# Side-chain changes in a minibinder against an HxlR-type protein

A lone tryptophan stands out in the mostly helical site on this target, an HTH hxlR-type domain-containing protein. The binder is a 63-residue minibinder. All structures and outcomes here are computed predictions, not laboratory measurements.

Target sequence: MTQKNNYDRPYGCSVEATLSVIGGRWKPVIIFNLLQNDVLRFGELKKKIKGITQRMLVNQLRELEKDNIVARKVYAEVPPRVEYSLTDYGRTLEPIMISMRDWGAEHMNVKCD

Starting binder: QMTSIERLIALLKYELLEDEEFANSKSEAHKKLRKAFMEFLERAGPYNPKAKELYEEVKKKEQ

Each mutant is compared with the template, the best design so far. Residues belong to the binder unless marked as the target's.

## Mutant 1

Q: Does F22W/F37S weaken or strengthen the binder's predicted grip?

A: It weakens it. F37 rests on target I96, which serine hardly reaches, and tryptophan loses F22's faint contact with target S14. A29 gains target W103, but this apparently cannot offset the lost packing. The starting design remains the template.

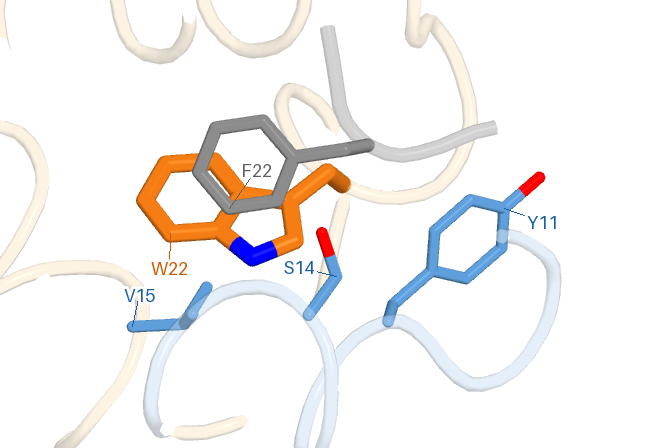
F22W near target Y11, S14 and V15, with the old side chain gray, the new one orange and target residues blue. Throughout, dashed lines are the polar contacts of just the one model drawn; some don't hold up in repeat predictions, and the text doesn't count them.

## Mutant 2

Q: What is the predicted binding consequence of E6D/E21A?

A: Improvement. The contacts do not explain it: neither position touches the target steadily before or after, and R7 loses its hydrogen bond to the backbone of target V21. Both changes enter the template.

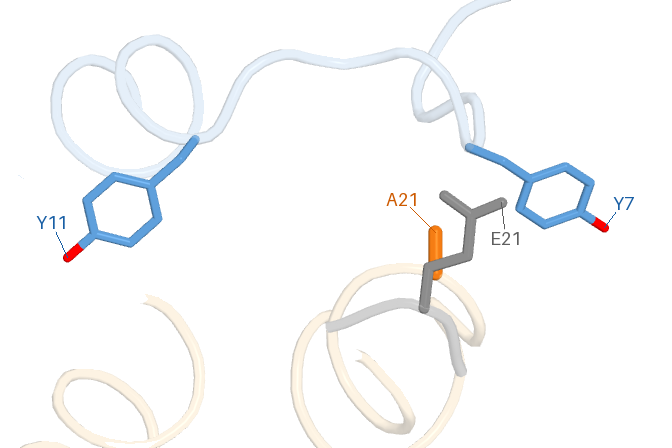
E21A near target Y7 and Y11.

## Mutant 3

Q: If the template acquires L11A/E15L, which way does modelled binding move?

A: Upward, most likely. Of L11's contacts with target A17, T18 and V21, alanine keeps only T18. E15 merely grazes target R9 and S14, whereas leucine settles against target S14 and T18, and L8 gains target I22. The new nonpolar packing may outweigh what is lost. Both changes carry forward.

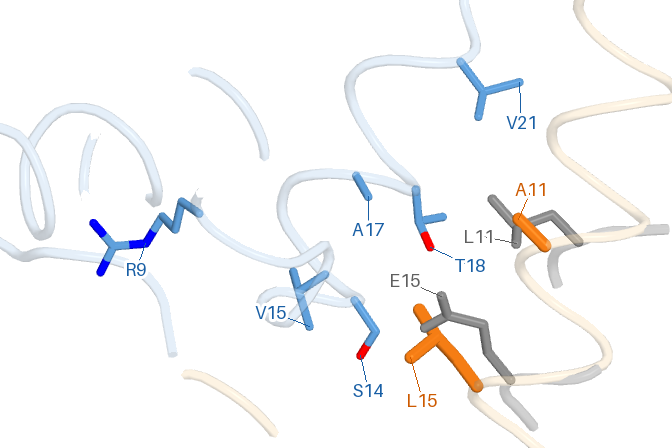
L11A/E15L with target R9, S14, V15, A17, T18 and V21.

## Mutant 4

Q: Should I prioritize F40L/Y47S when choosing binders to make?

A: No, predicted binding falls sharply. In the template, F40 covers target T92, L93 and I96, while Y47 lies against target D88, Y89 and T92. The mutant cannot be placed reliably, perhaps because removing both rings strips too much surface from the binder's third helix.

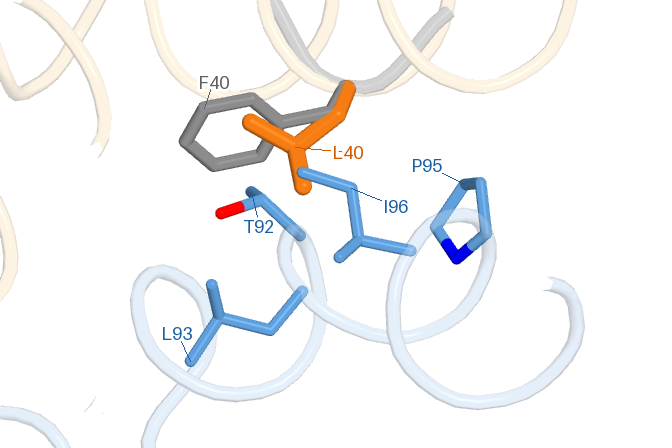
F40L laid onto the template's pose, with target T92, L93, P95 and I96.

## Mutant 5

Q: Is R7I/R43E expected to tighten or loosen the grip?

A: To loosen it greatly. Position 7 touches target V21 with either side chain. Glutamate keeps R43's contact with target T92 but loses its hydrogen bond to the backbone of target R91. A negative charge near target E94 may add to the cost, though neither change is tested alone.

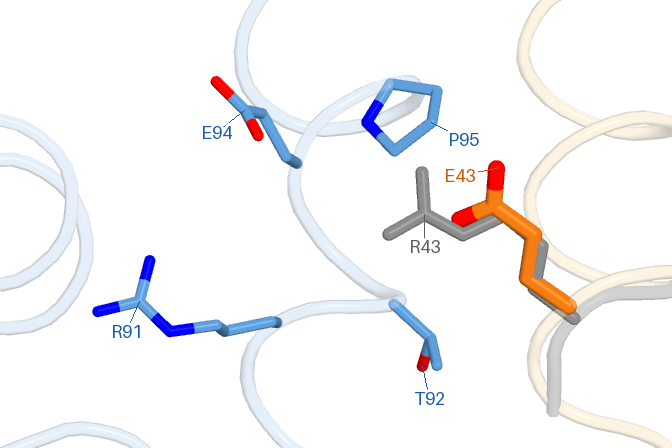
R43E with target R91, T92, E94 and P95.

## Mutant 6

Q: What verdict describes the computed effect of L12Y/D19H on binding?

A: Decline, and a large one. The template's L12 leans on target T18, and D19 hydrogen-bonds to target S14. No dependable pose emerges for the mutant. Tyrosine may fit poorly, and histidine may not reproduce aspartate's bond.

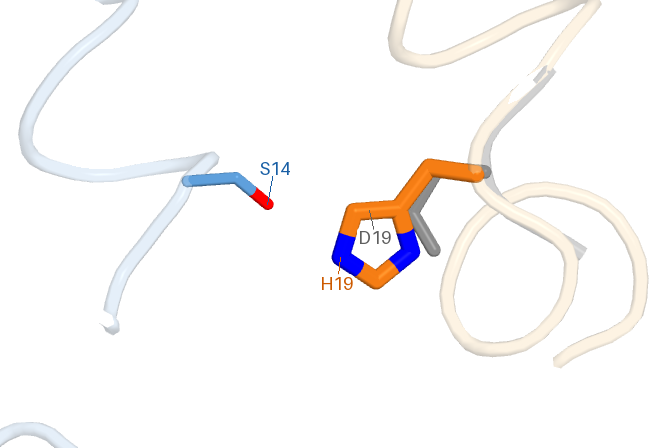
D19H laid onto the template's pose, beside target S14.

## Mutant 7

Q: Suppose the template takes on E39D/R43Y. Where does predicted binding go?

A: Far downward, most likely. E39 sits against target P95, while R43 touches target T92 and bonds to the backbone of target R91. The mutant's placement is uncertain, but aspartate has less reach, and tyrosine lacks arginine's flexibility and charge, so either could contribute.

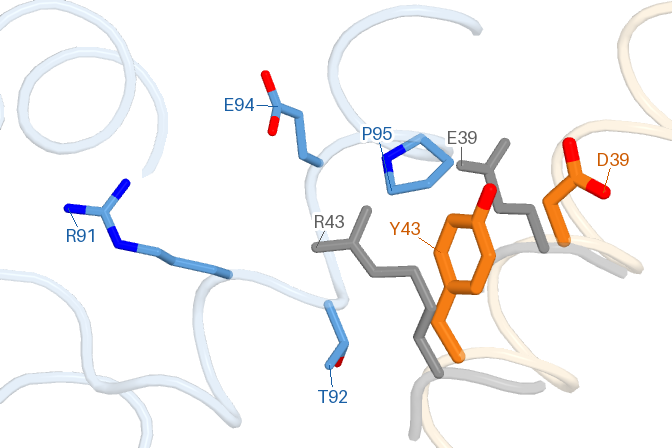
E39D/R43Y with target R91, T92, E94 and P95.

## Mutant 8

Q: Does L12K/H30R deserve priority?

A: No, modelled binding drops steeply. L12 contacts target T18, while H30 has no steady partner in this template. Putting a charge at a nonpolar contact is a plausible cause, but the mutant yields no trustworthy pose to support this.

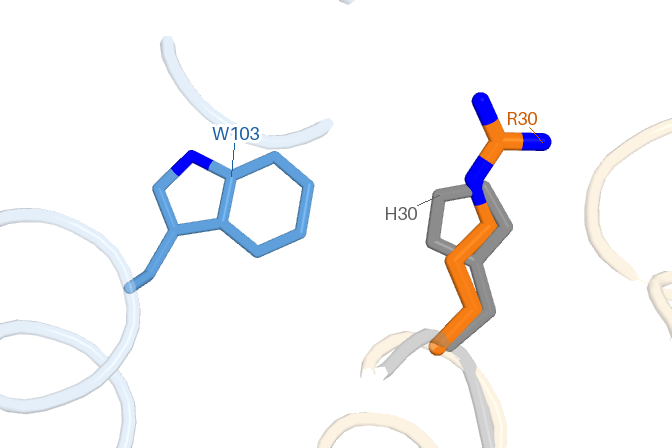
H30R laid onto the template's pose, beside target W103.

## Mutant 9

Q: Does A29V/A44H strengthen or weaken the computed grip?

A: It weakens it severely. A29 only brushes target W103 and E106, while A44 fits against target T92. The mutant's contacts are unresolved, though histidine may need more room than alanine leaves.

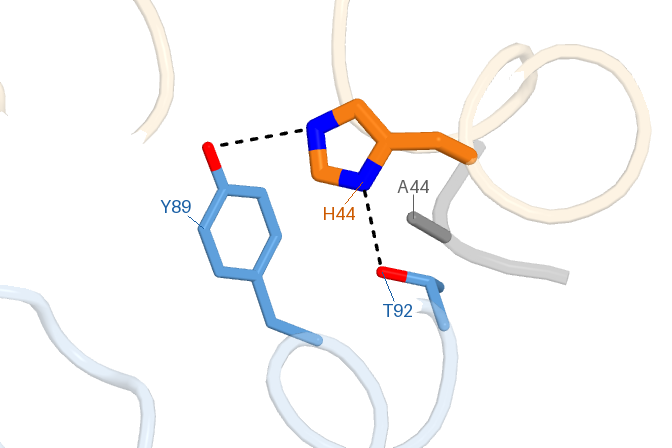
A44H with target Y89 and T92.

## Mutant 10

Q: What does S4L/F40S bring to predicted binding?

A: Improvement. S4 scarcely meets the target, but leucine nestles against target I22, K27 and I69, and its backbone hydrogen-bonds to target D67. S40 trades the ring's packing on target T92, L93 and I96 for hydrogen bonds to the backbone of target T92 and I96, plus contact with target P95 and I96.

Elsewhere, A11 loses target T18 and L33 loses target V15. Leucine's added surface may drive the gain, but the changes are not separated. Both join the template.

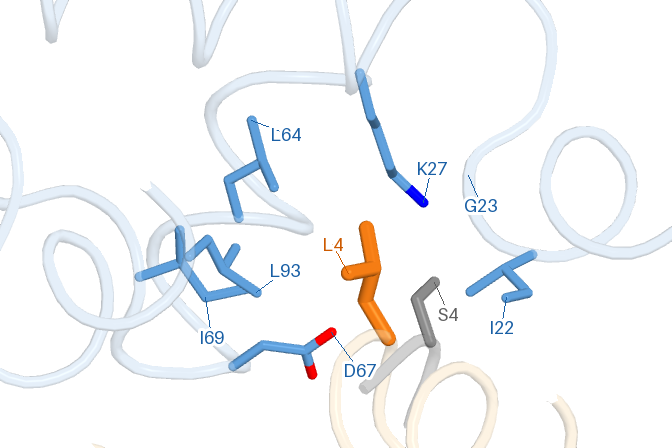
S4L with target I22, G23, K27, L64, D67, I69 and L93.

## Mutant 11

Q: With A36T/S40A added, which direction is binding expected to take?

A: Steeply downward. Position 36 still touches target P95. A40 keeps contact with target P95 and I96 but lacks serine's hydrogen bonds, and L33 shifts from target S99 to target Y11. A small residue at 40 may depend on those bonds, or branched threonine may sit badly at 36.

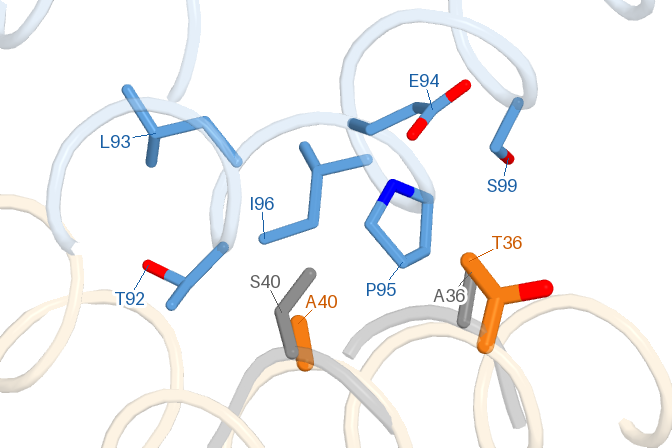
A36T/S40A with target T92, L93, E94, P95, I96 and S99.

## Mutant 12

Q: Should F22I/A29W/A36I be high on my list to make?

A: No, predicted binding is far weaker. In the template, F22 meets target V15, A29 meets target W103 and A36 meets target P95. The mutant finds no convincing pose, possibly because enlarging both alanines holds the helix away from the target.

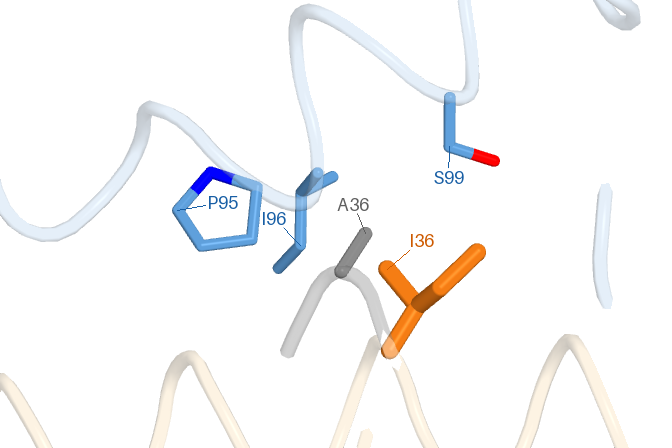
A36I with target P95, I96 and S99.

## Mutant 13

Q: Does Q1S/L4H loosen or tighten the modelled grip?

A: It loosens it greatly. Histidine retains target K27 but gives up L4's packing against target I22 and I69 and its backbone bond to target D67. Q1S loses only a glancing contact with target K66, so position 4 seems the likelier cause. New contacts from L15 and D19 to target S14 do not compensate.

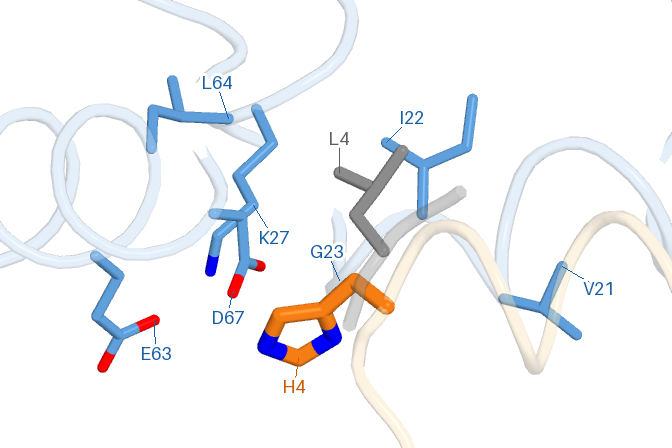
L4H with target V21, I22, G23, K27, E63, L64 and D67.

## Mutant 14

Q: Which word sums up the predicted binding effect of L4D/Y47H?

A: Decline, by a wide margin. L4 lies against target I22, K27 and I69, and Y47 spans target D88, Y89 and T92. The mutant has no reliable placement. Aspartate probably suits the two isoleucines poorly, and histidine offers less surface than tyrosine.

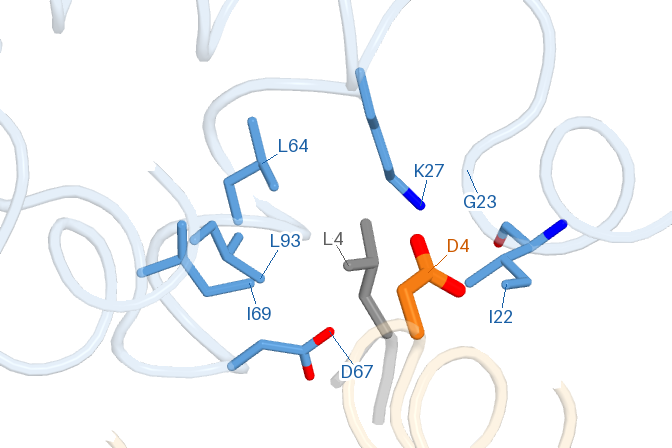
L4D laid onto the template's pose, with target I22, G23, K27, L64, D67, I69 and L93.

## Mutant 15

Q: If the template acquires R7K/R43E, where does computed binding head?

A: Far downward, most likely. R7 only skims target V21 and I22, while R43 rests on target T92 and P95. The mutant's pose is unsettled. R43 has no backbone bond to lose in this template, which hints that the charge reversal itself matters.

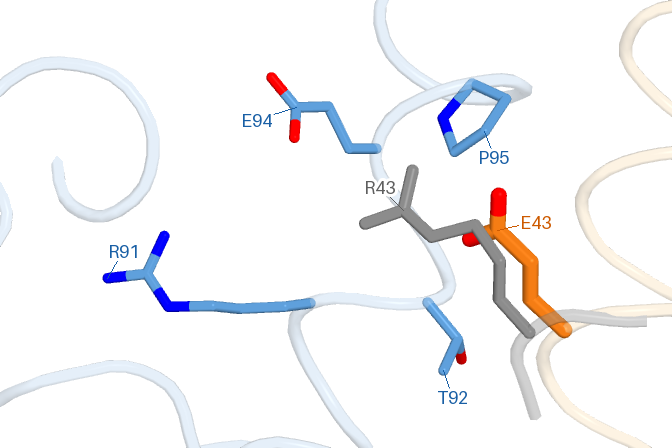
R43E beside target R91, T92, E94 and P95.

## Mutant 16

Q: Should I give Q1S/K35E/S40F priority?

A: Yes, predicted binding rises. The restored phenylalanine exchanges serine's hydrogen bonds for packing across target T92, L93 and I96. A11 and L12 also gain target T18, and L15 gains target S14. Neither S1 nor E35 has a steady target contact, so the ring is the likeliest contributor, though it is not isolated. All three changes are kept.

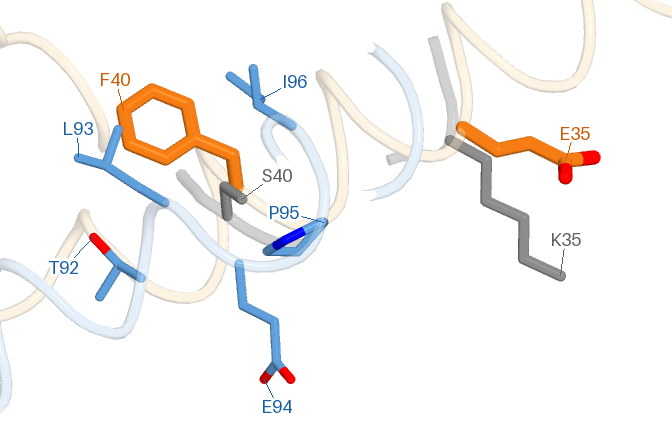
K35E/S40F with target T92, L93, E94, P95 and I96.

## Mutant 17

Q: Does R7K/L12Q/D19R weaken or strengthen the predicted grip?

A: It weakens it. Position 7 still grazes target V21, but glutamine loses L12's hold on target T18 and only brushes target I96. Arginine loses D19's hydrogen bond to target S14. L15 also lets go of target V15, and F37 of target L19, suggesting that several losses add up.

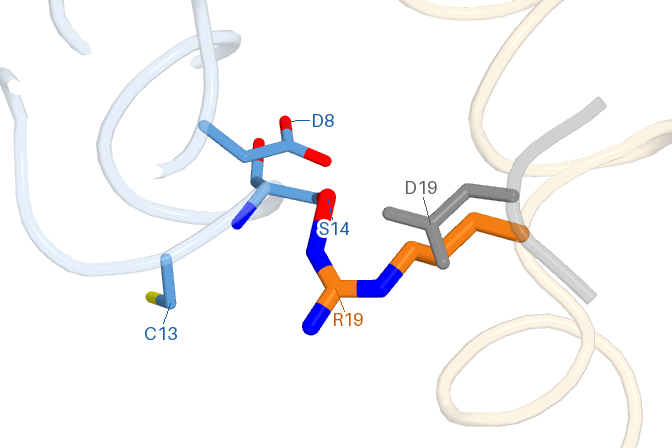
D19R with target D8, C13 and S14.

## The resulting design

Mutant 16 is the best overall, with far better predicted binding than the start and a confidently modelled interface. It carries Q1S/S4L/E6D/L11A/E15L/E21A/K35E.

Final binder: SMTLIDRLIAALKYLLLEDEAFANSKSEAHKKLREAFMEFLERAGPYNPKAKELYEEVKKKEQ

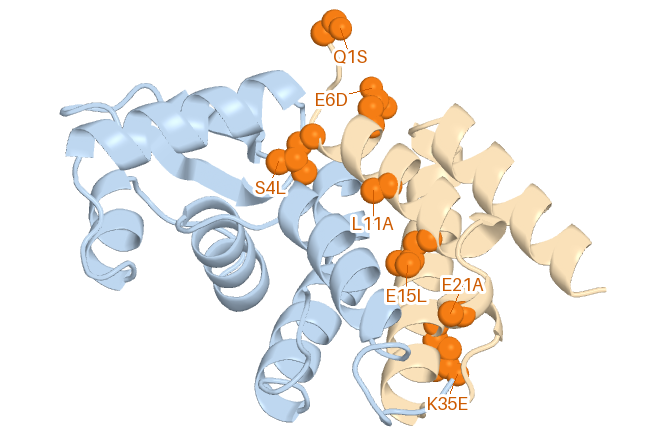
The final complex, with the target pale blue, the binder pale orange and side chains that differ from the start as orange spheres.

## What this target wants

The predictions favor nonpolar packing along the binder's first helix: leucine at 4 against target I22 and I69, at 12 against target T18, and at 15 across target S14, V15 and T18. Aspartate at 19 adds a hydrogen bond to target S14.

On the third helix, they favor aromatic rings at 37 and 40 over target I96, and at 47 against target Y89. Serine is workable at 40 alongside L4. Alanines at 29, 36 and 44 sit against target W103, P95 and T92, respectively. Arginine at 43 bonds to the backbone of target R91 and, in the final model, forms a salt bridge with target E94.

Because the changes come in groups, these preferences are inferences. The predictions argue against histidine or aspartate at 4, polar or charged replacements at 12, losing D19 or R43, shrinking the rings at 37 and 47, and enlarging the third helix's interface alanines.